The target is an ESAT-6-like protein from Actinomycetaceae, or possibly one domain of it. Its site is a long, largely helical surface on which aliphatic and aromatic side chains are interspersed with polar ones. The starting design is a 71-residue minibinder that lays two helices along this surface. All structures and outcomes described here are computed, and none rests on a measurement.

Target sequence: MSVFHVDSQQVALAATTADRSAASIRAEVAQMMSFLQGLEASWSGAAAQSFQSVLEQWRVTQAQVDESLSLISAHLQQASHTYAEAEQSATSLFG

Starting design: SKSAADLLKESLKEYRPLVEEQKEINPKLIAAAAAAFPEKEGGDELIEEAKKSLEKLAGKQERFLDAQEKV

Co-folded model of the target and the binder:
């Protein structure tokens, strides 16, 4: 086993796991928002406005988290293809 | 030029501070909800469910970071 050879199947599994994690995170966000939206029967008063402001800050940050997760998954997919190509080239050199 | 591993490391560097920011906002969100909707019928239960959901979310984000940093 080459010490310097990254296993492309391990990277591909990481990419699949990242996609699954992103979907699970999105589902949890939707569930959490459902609970908080149940509280928003009326948007009035200073306390309700303060809550809405914090909720918007939370939503903006979560959108950035979601975008970052998507980039990580895409980069893992790209890496798995690159390493699979390198493994295939190395195999043909020895075959 | 940047390798796939370098691009991944850069993405993880961007992800970690966002997760940390989210974890700071989470308790503020729960506190603001409690202040805005105290003792409303069903409100305490909804706030507790939201808190549990936020805890699950934070855990998923942390486990994702731990798993990817080992790759």

Each candidate applies one or two mutations to the current lead, the best design up to that point, and is compared with it.

## Candidate 1: E49K

With E49K, the binder is expected to bind more tightly. Both side chains lie against target F35, so the local contacts do not explain the gain, although binder L29 newly reaches target M32. The mutation is carried forward.

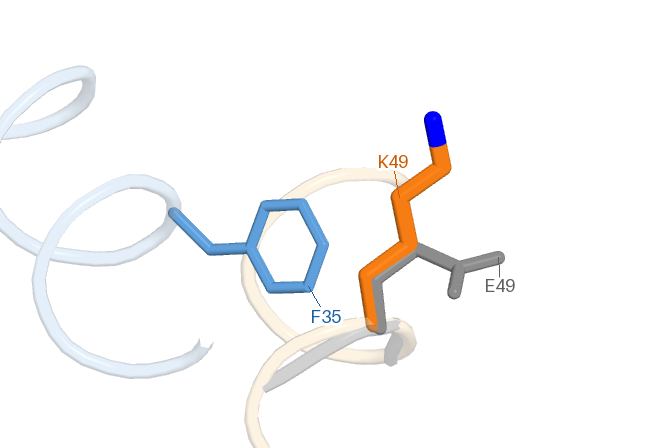
E49K beside target F35, with the old side chain in gray, the new one in orange and the target in blue. Each close-up shows one of several predicted models, with close polar atoms joined by dashes; the discussion ignores those that don't recur across predictions.

## Candidate 2: A36W

For A36W, the predicted result is a loss in binding relative to the current lead. Alanine, late in the first helix, touches only target A47, whereas tryptophan also reaches L39, W43 and A48. Binder F37 loses target F51, however, suggesting that the bulky indole displaces its neighbor.

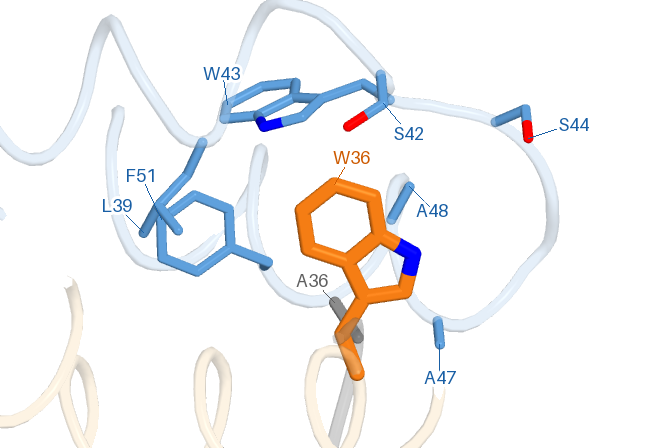
A36W with target L39, W43, A47, A48 and F51.

## Candidate 3: L65I

L65I is expected to improve binding. Neither residue at this second-helix position makes steady target contact, so the effect is presumably indirect. The adjacent binder F64 gains target I25, while binder E21, Q22 and L29 lose contacts. The current lead now carries E49K and L65I.

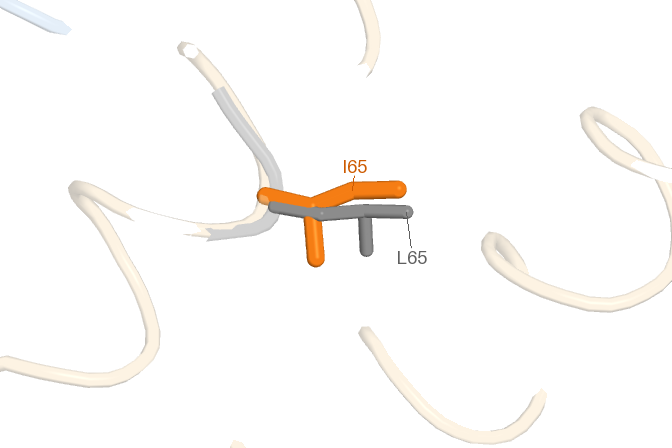
L65I, with no target residue close enough to be drawn.

## Candidate 4: S11L and L46F

With S11L and L46F, the binder is expected to bind far less tightly. In the first helix, L11 gives up serine's hydrogen bond to target H75 but adds contact with L71. In the second, F46 keeps target L39 but loses F35 and G38, a patch the rigid ring may fit poorly. Neither mutation is isolated, and both are dropped.

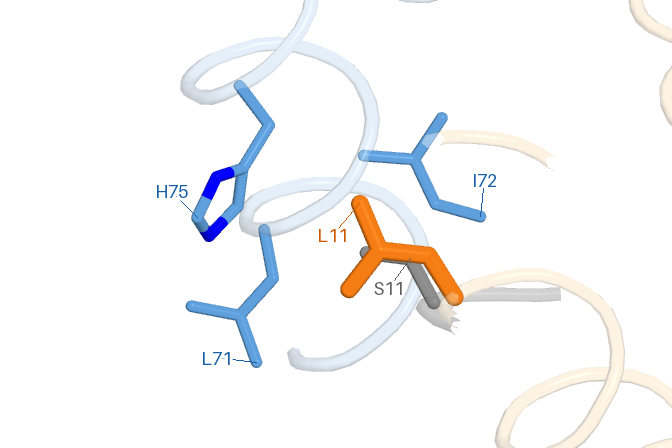
S11L with target L71, I72 and H75.

## Candidate 5: A36Y

The A36Y variant shows predicted parity with the current lead and is not retained. Tyrosine extends from target A47 to W43, A48 and F51, while binder L57 loses target I25 and W58. As with tryptophan, covering more surface from this position brings no apparent benefit.

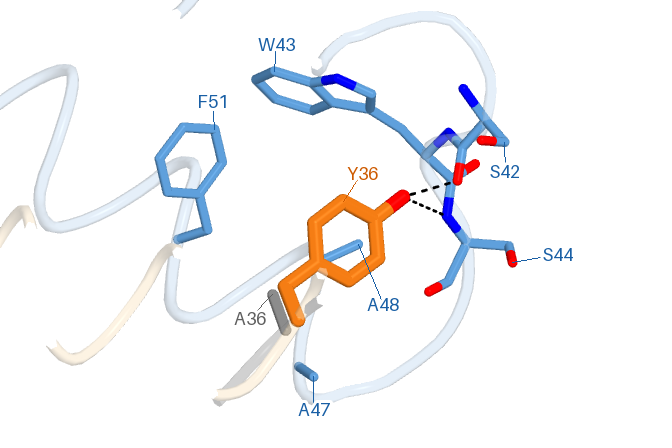
A36Y with target W43, A47, A48 and F51.

## Candidate 6: S3W and S11L

S3W and S11L together are expected to leave binding about as it is, and neither is kept. Binder W3, near the N-terminus, only grazes target H75, and L11 again trades a hydrogen bond for nonpolar contact. This points to L46F as the likelier cause of the loss in candidate 4, without proving it.

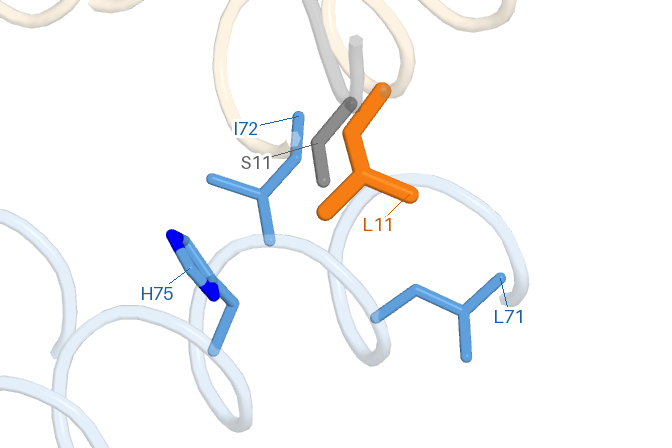
S11L with target L71, I72 and H75.

## Candidate 7: S53M

With S53M, the binder is expected to bind much less tightly. Serine, midway along the second helix, hydrogen bonds to both the backbone and side chain of target E28. Methionine keeps contact with target M32 and F35 and adds Q31, but forms neither bond. A small hydroxyl-bearing residue appears to suit this spot better than added nonpolar bulk.

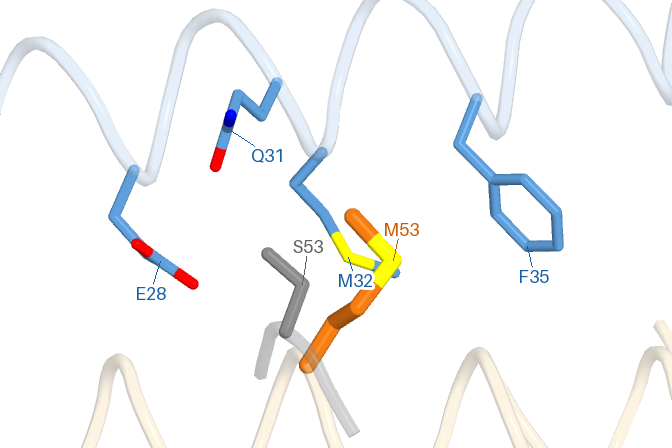
S53M with target E28, Q31, M32 and F35.

## Candidate 8: A50S

For A50S, the prediction is a large loss in binding. Both residues sit against target L36, but farther along the second helix, binder L57 loses target V29 and F64 loses S21 and I25. A hydroxyl in this nonpolar setting may be costly to bury and may shift the helix.

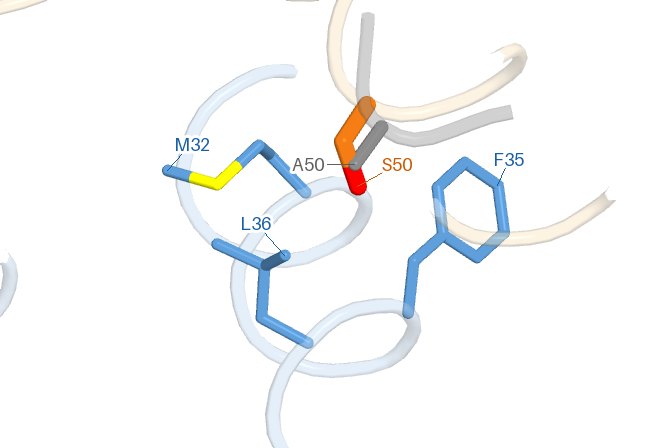
A50S with target M32, F35 and L36.

## Candidate 9: F37W

F37W is expected to weaken binding. From the loop between the binder's helices, phenylalanine contacts target L39, W43 and F51. Tryptophan exchanges F51 for the polar S42, which suggests that the larger ring sits less well in this hydrophobic cluster.

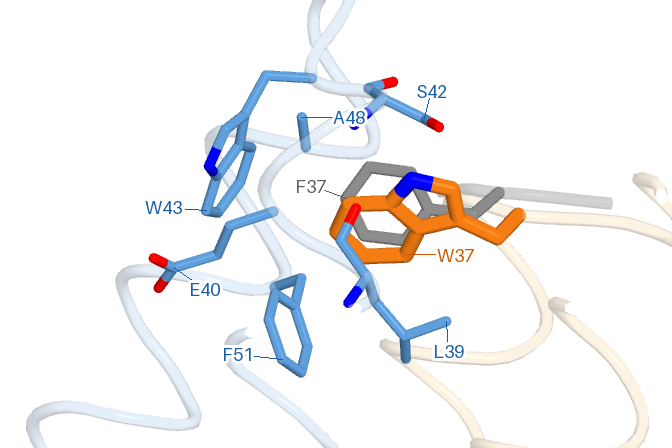
F37W with target L39, S42, W43 and F51.

## Candidate 10: L57F

With L57F, the binder is expected to bind far less tightly. Leucine in the second helix fits among target I25, E28, V29 and W58. Phenylalanine keeps these and adds Q62, yet binder F64 loses target I25. The ring may be too large for the space.

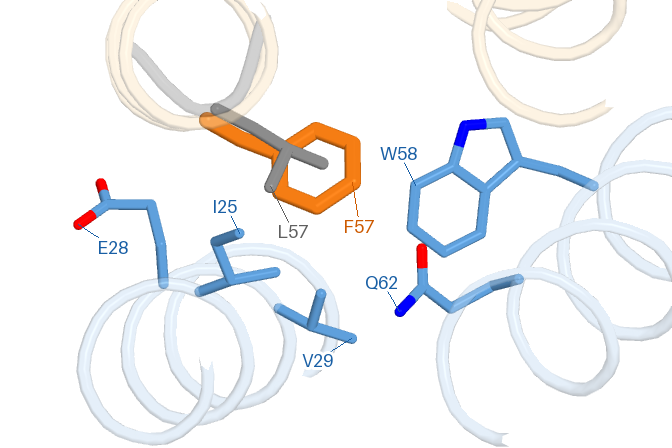
L57F with target I25, E28, V29, W58 and Q62.

## Candidate 11: L57I

For L57I, predicted binding is on a par with the current lead, which stays in place. Isoleucine keeps target E28, V29 and W58 but loses I25. Binder K60 picks up that contact while losing its salt bridge to target E28. The position seems to tolerate a change in branching better than an increase in size.

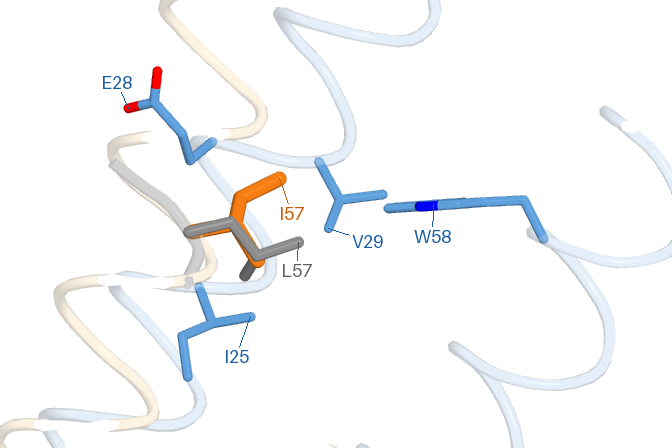
L57I with target I25, E28, V29 and W58.

## Candidate 12: L46D and A50S

L46D and A50S together are expected to weaken binding greatly. Binder D46 loses target F35 and G38 and places a charge beside L39, while S50 still meets L36. Because A50S alone already gives a large predicted loss, the contribution of L46D remains unresolved.

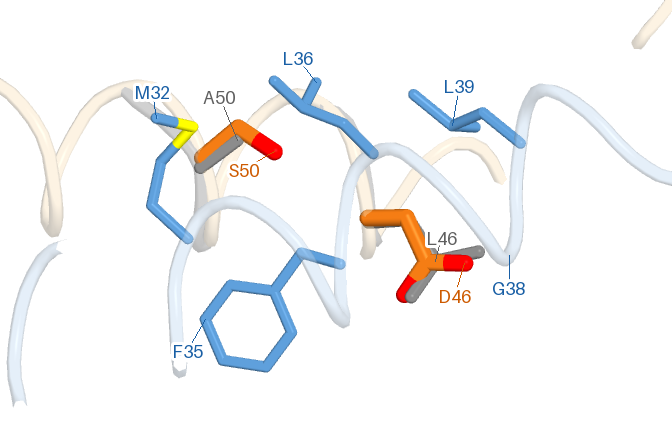
L46D and A50S with target M32, F35, L36, G38 and L39.

## Candidate 13: Y15T

With Y15T, the binder is expected to bind much less tightly. Tyrosine, in the first helix, spans target V65, S68, L69 and I72. The shorter threonine reaches only S68 and I72, probably leaving a hydrophobic stretch poorly covered.

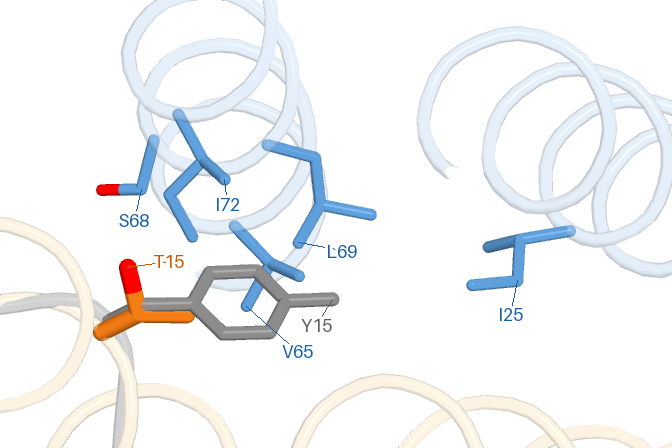
Y15T with target V65, S68, L69 and I72.

## Candidate 14: N26F

The N26F variant shows a large predicted loss in binding. Asparagine in the first helix hydrogen bonds to target W58, whereas phenylalanine merely rests against it. Binder L54 and L57 both lose W58, and K60 loses its salt bridge to target E28. The ring appears to disturb the packing around the tryptophan as well as removing its polar partner.

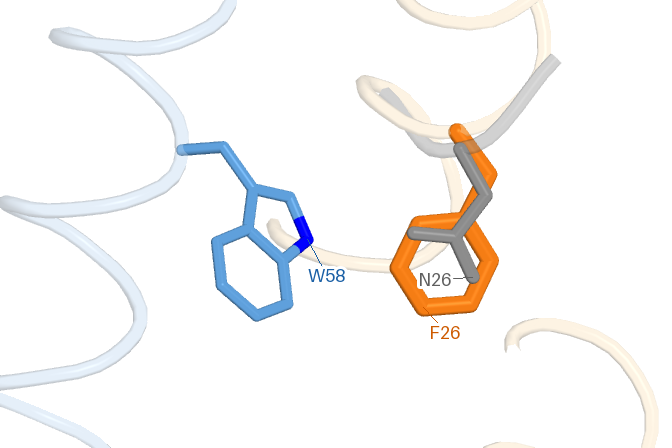
N26F beside target W58.

## Candidate 15: A50Q

A50Q is expected to weaken binding sharply. Glutamine loses alanine's contact with target L36 and only brushes M32, while binder L29, L46 and K49 also lose contacts. Taken with A50S, this suggests a tight, nonpolar space unsuited to larger, polar side chains.

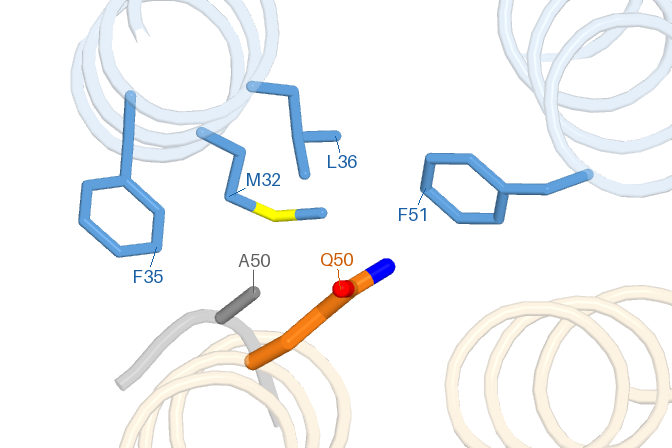
A50Q with target M32, F35, L36 and F51.

## Candidate 16: A4P and A5L

With A4P and A5L, the binder is expected to bind more tightly. Binder A4 touches only target A79, and A5 has no steady contact. P4 adds T82 and Y83, and L5 also meets Y83, extending the nonpolar interface. Proline is often well tolerated at the start of a helix, as here. The gain cannot be assigned to either mutation alone, and both join the current lead.

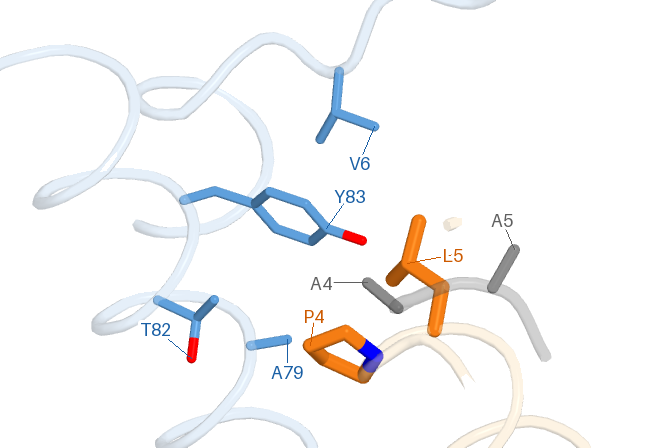
A4P and A5L with target V6, A79, T82 and Y83.

## Candidate 17: L8F

For L8F, the predicted result is parity in binding, so leucine stays. Phenylalanine in the first helix extends from target L76 to I72 and H75, but binder P4 loses target T82 and Y83 while gaining Q78. The gains and losses may simply cancel.

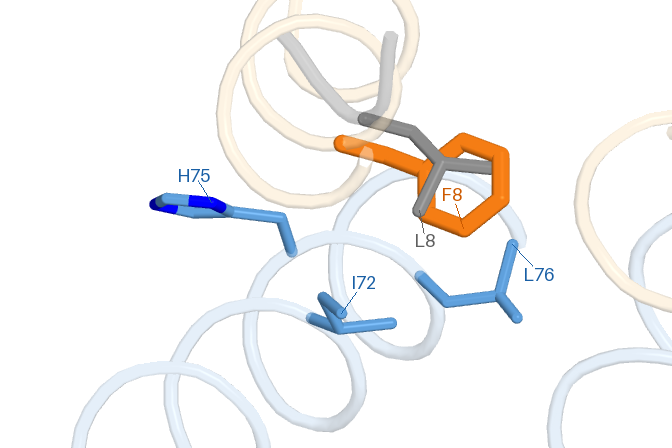
L8F with target I72, H75 and L76.

## Candidate 18: K60E

K60E is expected to weaken binding. Both residues hydrogen bond from the second helix to target S24, but lysine's salt bridge with target E28 gives way to a close pair of negative charges. Binder K56 forms its own bridge to E28, apparently without offsetting the repulsion. Lysine is retained.

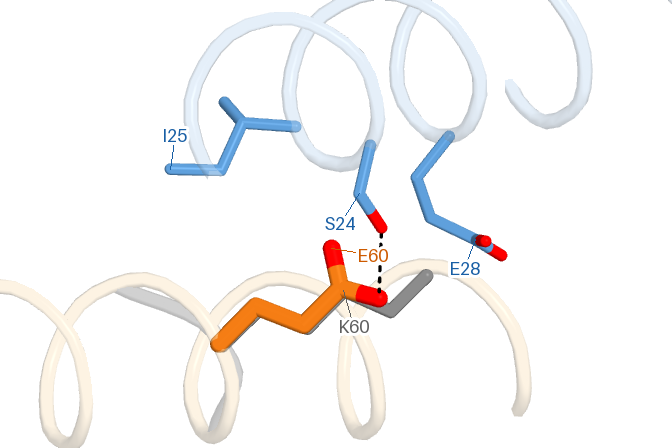
K60E with target S24, I25 and E28.

## Final design

The best design is candidate 16, carrying A4P, A5L, E49K and L65I. It is predicted to bind far better than the starting design, and its interface is modelled with confidence.

Final sequence: SKSPLDLLKESLKEYRPLVEEQKEINPKLIAAAAAAFPEKEGGDELIEKAKKSLEKLAGKQERFIDAQEKV

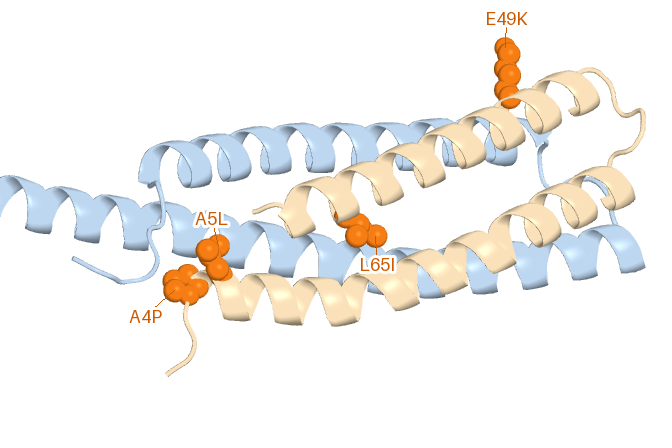
The final complex, with the target in pale blue, the binder in pale orange and the side chains that differ from the start as orange spheres.

The predictions favor a long, closely fitted hydrophobic interface. On the binder, this means a large aromatic at position 15 across target V65, L69 and I72, phenylalanine at 37 against L39, W43 and F51, alanine at 50 beside L36, and leucine or isoleucine at 57 near V29. Binder L29 and F64 also make broad nonpolar contacts, though neither is varied. The P4 and L5 pair extends coverage to target Y83. K49 and I65 are favored too, for reasons the contacts leave unclear.

The predictions also favor specific polar partners: binder N26 for target W58, and a small hydrogen-bonding S53 and a positive K60 for target E28. They argue against larger, polar residues at binder position 50, a short side chain at 15, a negative charge at 60 and nonpolar bulk at 26 or 53. Larger rings at 8, 36, 37 and 57 bring no predicted gain and sometimes a loss, so fit appears to matter more to this target than added contact.